The target was a peptidylprolyl isomerase: MRLSSVSAAITLLLASVSALDKPLDIHIEHSTECSRKSARGDKVEVHYRGTLAADGSEFDASYNRGTPLSFHVGKGQVIKGWDEGLLDMCPGDKRRLTIQPEWGYGAKGMGPIPANSVLVFETELVGIAGVKRDEL

The starting design was a 77-residue minibinder: DEEEDMKDIAKLIAEFKAKAEKILEKNKGKSPEELDALVQKLAVKLLAKMPGKSFVLHAGNLMKYFEKFMAKYLAKQ

Here is the predicted structure of the unmutated complex.
Amino acid sequence: MRLSSVSAAITLLLASVSALDKPLDIHIEHSTECSRKSARGDKVEVHYRGTLAADGSEFDASYNRGTPLSFHVGKGQVIKGWDEGLLDMCPGDKRRLTIQPEWGYGAKGMGPIPANSVLVFETELVGIAGVKRDEL
Amino acid sequence: DEEEDMKDIAKLIAEFKAKAEKILEKNKGKSPEELDALVQKLAVKLLAKMPGKSFVLHAGNLMKYFEKFMAKYLAKQ
Repeated sequence: MRLSSVSAAITLLLASVSALDKPLDIHIEHSTECSRKSARGDKVEVHYRGTLAADGSEFDASYNRGTPLSFHVGKGQVIKGWDEGLLDMCPGDKRRLTIQPEWGYGAKGMGPIPANSVLVFETELVGIAGVKRDEL
Repeated sequence: DEEEDMKDIAKLIAEFKAKAEKILEKNKGKSPEELDALVQKLAVKLLAKMPGKSFVLHAGNLMKYFEKFMAKYLAKQ
């Protein structure tokens, strides 16, 4: 009787540890329906605002340039947290990505990004090249 | 424009490579940590010359190249 209770607790702890292995947290802020979601290799257009988790300071934003960023997702053109966090999205979807340093700019940081920075990105998938935005 | 961004990134990486090689040659005998710090200062300086460009795209590409470049250099020492 008591041994089976301990076994159940150990199982739950192991599941929790597995859930903490990814250095990326995805919070869905807005989700729509579409026939075709973003996939590795897609040319996507993304609006974003990037901030440091430690103090909320902004280090980059597409809105300050007036145009979304265009790139091929899943191809190593951006940090790992983006290449993983911007998949399976419909045009118009919005996500907050919280990215640990190992999938961001690392232990050394880069320019305005301090060492070991946790990054927060507010993102919007504006479009996927060759795919029209669905109106439902 | 992605094509313009990719051209800018190629120029950034080419300039980084050329200058990083000179820094490493000039500073032979320093520790791996000292060499890495010198080359990182170069990377930061080059990115500062690109105001109005996406930091996510330009810094991300340079950082990946920087890490691979330094790993290759240090493995040969």

The site was a largely hydrophobic pocket, lined by the target's Y48, F59, V78, W82, Y105 and F121 and flanked by a loop running through K108 to I113. The binder's third helix lay in it, with support from the other two. All structures and binding effects here were computed, not measured, and may be mistaken.

## Round 1: V56Y

The binder's V56 sat against the target's Y48, V78, W82 and F121. With tyrosine there, predicted affinity decreased sharply. No reliable pose emerged, perhaps because the enclosed space could not fit a rigid ring.

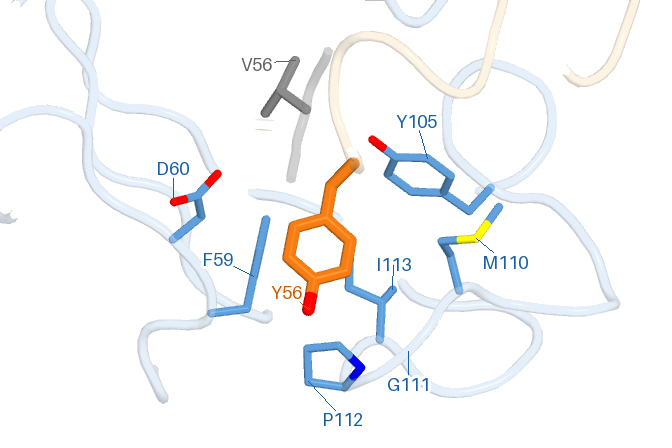
V56Y near target F59, D60 and Y105, with the old side chain gray, the new one orange and the target's residues blue. Dashes in these pictures mark polar contacts in a single prediction; the text follows the consensus of the predictions, so the two can differ.

## Round 2: L47K and F66W

L47, on the second helix, rested on the target's M110, while F66, on the third, grazed target K108. The pair was predicted to be deleterious. W66 packed against both target residues, but K47 held no lasting contact. Losing the leucine's hydrophobic cover may have outweighed any gain.

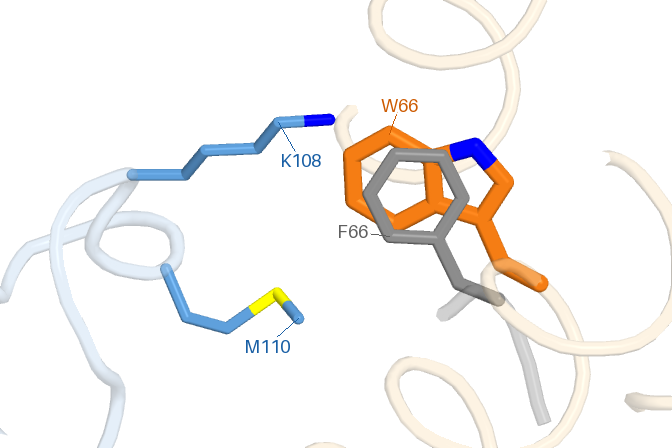
F66W beside target K108 and M110.

## Round 3: F55Q

F55 nestled among the target's F59, D60, Y105, M110, P112 and I113. The glutamine variant was a much poorer predicted binder. It could not be placed with confidence, probably because a polar side chain cannot replace such broad aromatic packing.

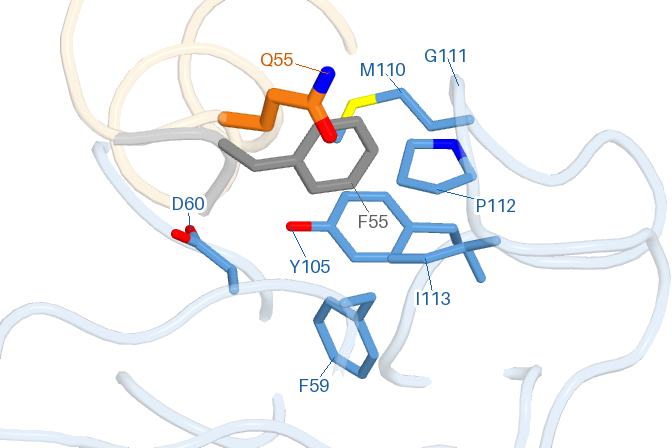
F55Q among target F59, Y105, M110, P112 and I113.

## Round 4: G60D

The binder's G60, on the third helix, only brushed target Y105. Aspartate was predicted to be strongly deleterious. The model found no convincing pose, and burying a charge in hydrophobic surroundings was a plausible cause.

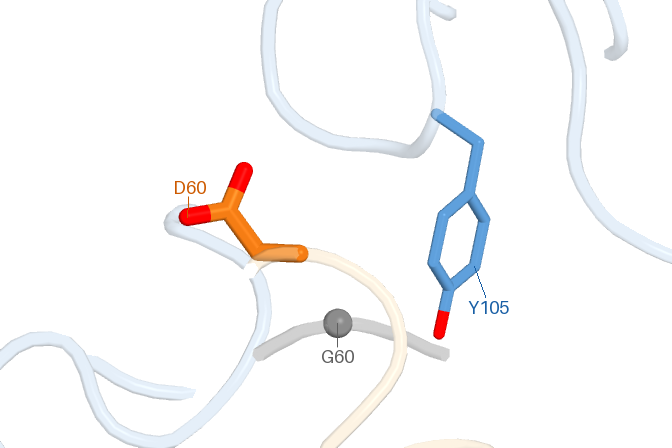
G60D next to target Y105.

## Round 5: A59G and G60F

Like G60, the binder's A59 made only glancing contact, in its case with target Y105 and M110. Predicted affinity increased, and this design became the current lead.

G59 touched as little as the alanine had. F60, however, packed against the target's Q77, V78 and I79, and its backbone hydrogen-bonded to target Y105. The ring probably filled space that glycine had left empty, although the two swaps were not tested separately.

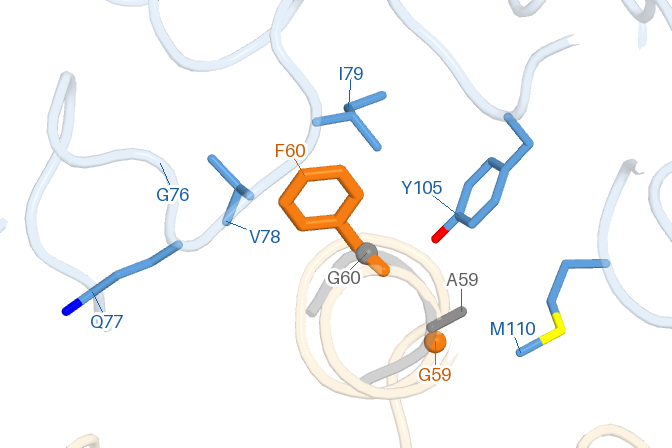
A59G and G60F with target Q77, V78, I79, Y105 and M110.

## Round 6: M6Q and F60I

This round paired a swap at M6, a first-helix residue skimming target Q77, with one at the newly placed F60. The result was a far poorer predicted binder. Q6 had no stable contact, and I60 packed only on target V78, suggesting that a short, branched side chain could not span the patch.

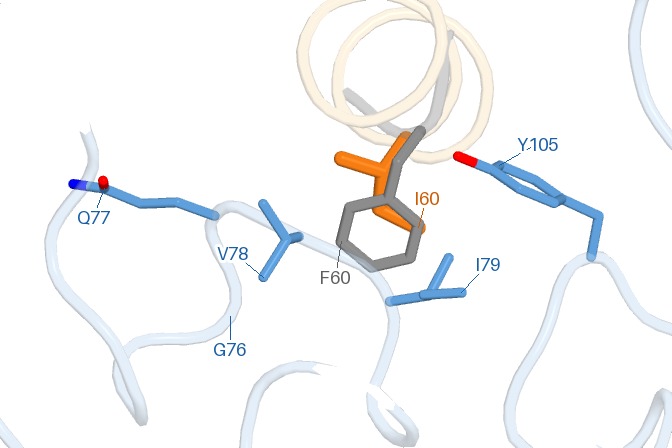
F60I facing target Q77, V78 and I79.

## Round 7: S54L and L57Q

S54, in the loop before the third helix, touched target L69, and nearby L57 packed against target L69, Q77 and V78. Together the swaps brought a large decrease in predicted affinity. L54 reached target R65 as well as L69, but Q57 only grazed its neighbours. Lost hydrophobic packing at 57 was a likely, though unproven, cause.

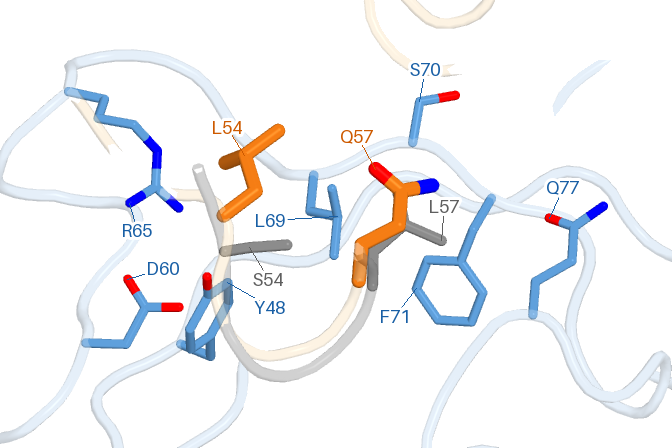
S54L and L57Q around target R65, L69, F71 and Q77.

## Round 8: F60L

Here F60, lying across the target's Q77, V78 and I79, was changed on its own. Leucine was predicted to be highly deleterious. It still met target V78 and I79 and packed on Y105, but lost Q77. Hydrophobicity alone was apparently not enough.

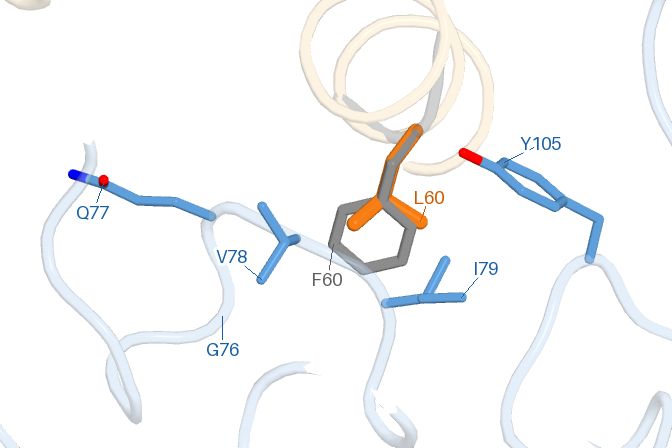
F60L with target Q77, V78, I79 and Y105.

## Round 9: L47M and L62E

L47 leaned on target M110, whereas L62, on the third helix, had no regular target partner. Predicted affinity decreased steeply. M47 nearly lost touch with M110, and E62 moved against it. Trading a leucine contact for a charged one may have suited that methionine poorly.

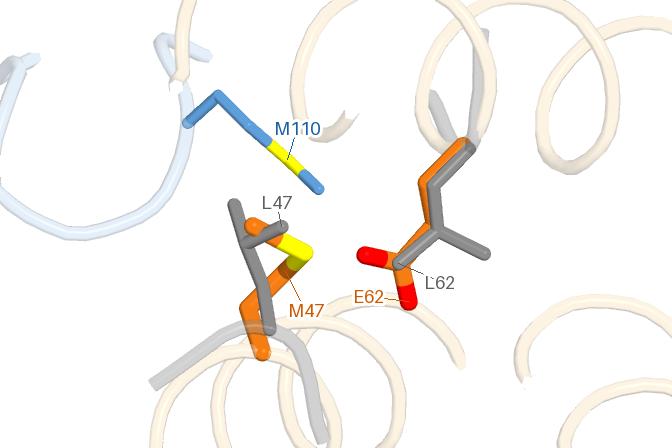
L47M and L62E near target M110.

## Round 10: F60M

Methionine next replaced F60 on the target's Q77, V78 and I79. This made a much poorer predicted binder. M60 reached all three, so the contacts did not explain the loss. A flat, rigid ring may simply have fitted better than a flexible chain.

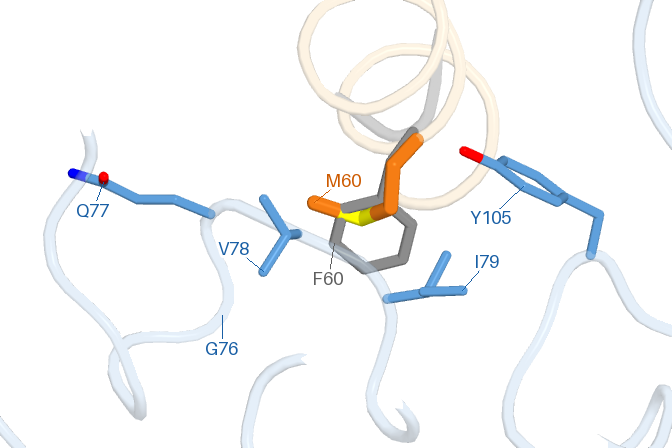
F60M against target Q77, V78 and I79.

## Round 11: E2T and L62A

On the first helix, E2 formed a salt bridge with target K43, hydrogen-bonded to H72 and packed on S70 and F71. L62 again had no partner. The combination was predicted to be deleterious. T2 barely reached K43 and S70, and A62 stayed clear of the target, which pointed to the lost polar bonds as the likelier cause.

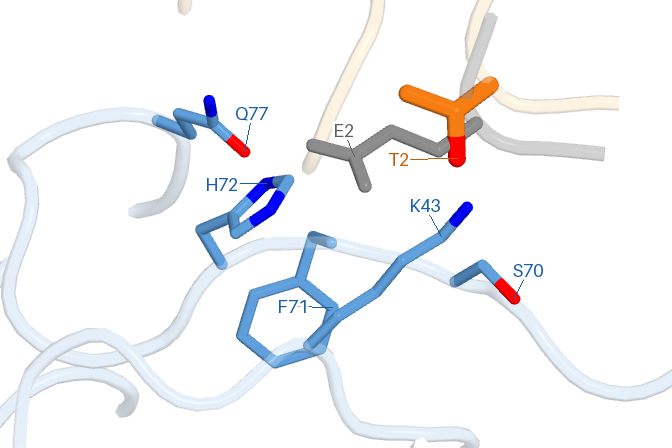
E2T by target K43, S70, F71 and H72.

## Round 12: G52Q and V56M

The binder's loop residue G52 brushed target R65, and V56 now packed against target I79, W82 and F121. The swaps were predicted to be neutral and were not kept. Q52 remained peripheral, while M56 retained the valine's packing partners and added target Y48. Methionine could presumably bend into a space that tyrosine could not.

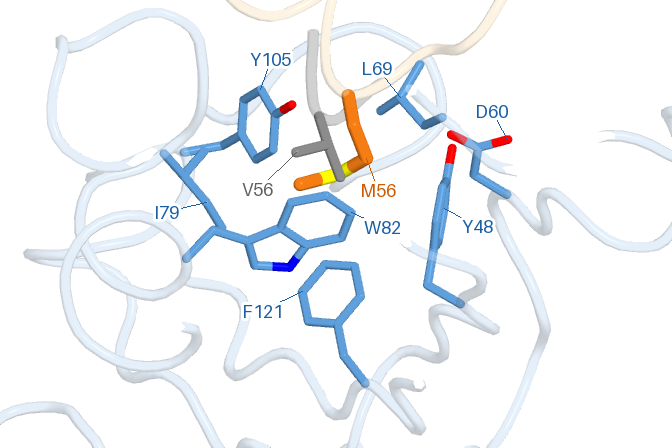
V56M among target Y48, I79, W82 and F121.

## Round 13: E2R and F55E

E2 was paired with target K43, and F55 lay against the target's F59, D60, M110, P112 and I113. Predicted affinity decreased. R2 lost the salt bridge and the H72 hydrogen bond, and put like charges together. E55 kept its backbone hydrogen bonds but lost M110 and I113. Either swap could have contributed. Unlike Q55 in the starting design, this variant stayed docked, possibly helped by F60.

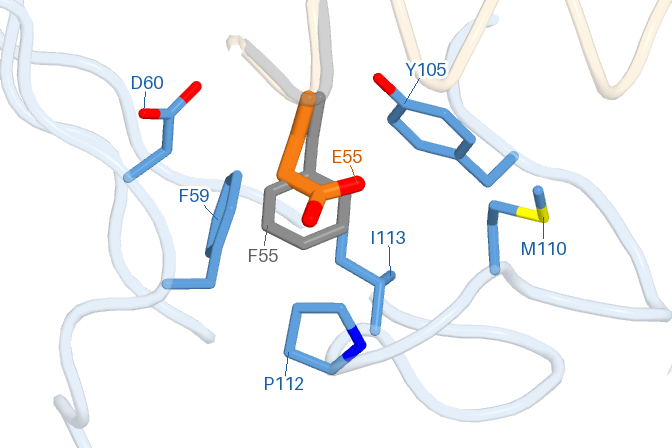
F55E with target F59, D60, M110, P112 and I113.

## Round 14: P51K

P51 sat in the loop before the third helix, without a consistent target contact. Lysine was predicted to be beneficial, and it joined A59G and G60F in the current lead.

K51 had no consistent contact either. Elsewhere, the binder's A43, F55 and V56 gained packing on target M110, Y105 and Y48, respectively, while some backbone hydrogen bonds disappeared. Removing proline may have let the helices settle differently, but similar shifts appeared in poorer variants, so the cause remained uncertain.

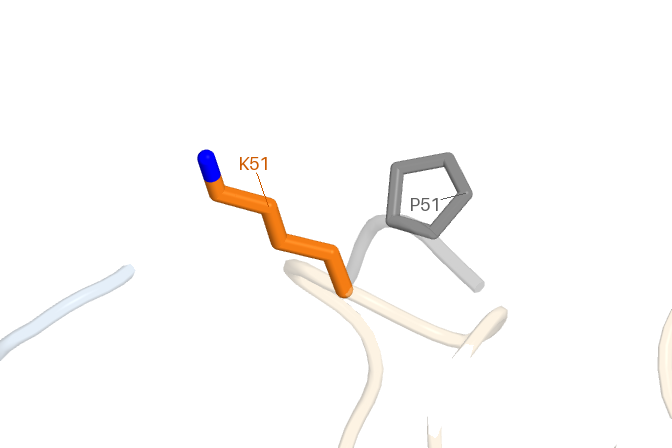
P51K, with no target residue near enough to be drawn.

## Round 15: F66Y

F66 lightly touched the target's K108 and M110. Tyrosine left predicted affinity essentially unchanged and was not carried forward. Y66 hydrogen-bonded to K108 and packed on M110, but at the rim such a bond may gain little over bonds to water.

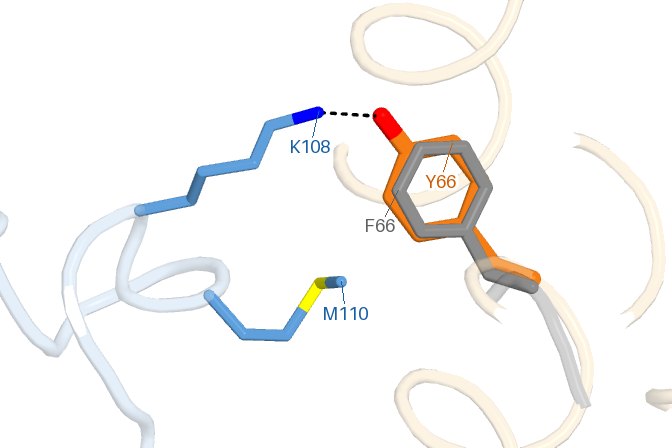
F66Y beside target K108 and M110.

## Round 16: A18E and F60M

A18, on the first helix, lay clear of the target, and F60 covered target Q77, V78, I79 and Y105. The variant was a far poorer predicted binder. E18 made no lasting contact, and M60 kept only V78 and I79. Given round 10, losing the ring was the probable cause.

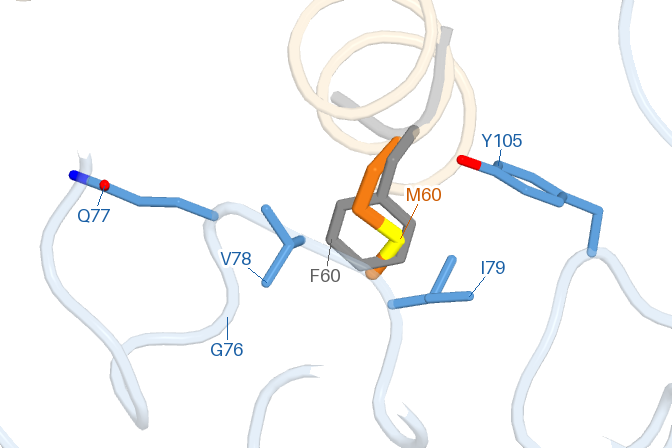
F60M near target Q77, V78, I79 and Y105.

## The design and its lessons

The best design overall came from round 14 and carried P51K, A59G and G60F: DEEEDMKDIAKLIAEFKAKAEKILEKNKGKSPEELDALVQKLAVKLLAKMKGKSFVLHGFNLMKYFEKFMAKYLAKQ

It was a far better predicted binder than the start, with a confidently modelled interface.

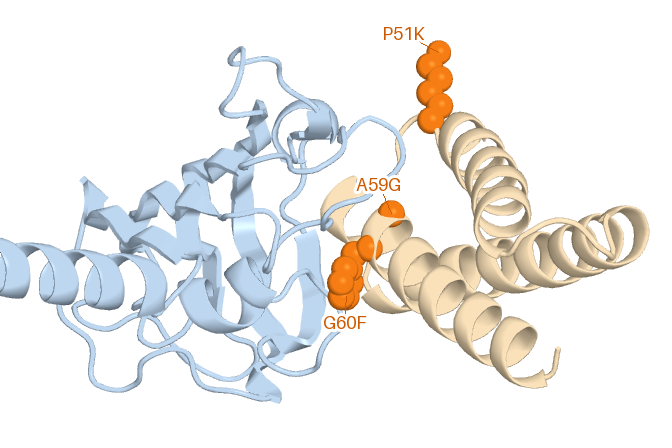
The final complex, with the target pale blue, the binder pale orange and the side chains changed from the start as orange spheres.

The predictions favored a hydrophobic face on the binder's third helix. Position 55 did best as phenylalanine, between the target's F59 and its M110 to I113 loop. Position 56, against target W82 and F121, suited valine and appeared to tolerate methionine, but not tyrosine. Position 60 called for phenylalanine across target Q77, V78 and I79, where aliphatic substitutes fell well short.

Around that core, paired swaps suggested keeping leucine at 47 against target M110, leucine at 57 against target L69, and glutamate at 2 beside target K43. Lysine was preferred to proline at loop position 51. Above all, the predictions argued against polar or charged side chains at 55, 57 and 60, and against assuming that an extra contact at the rim makes a better design.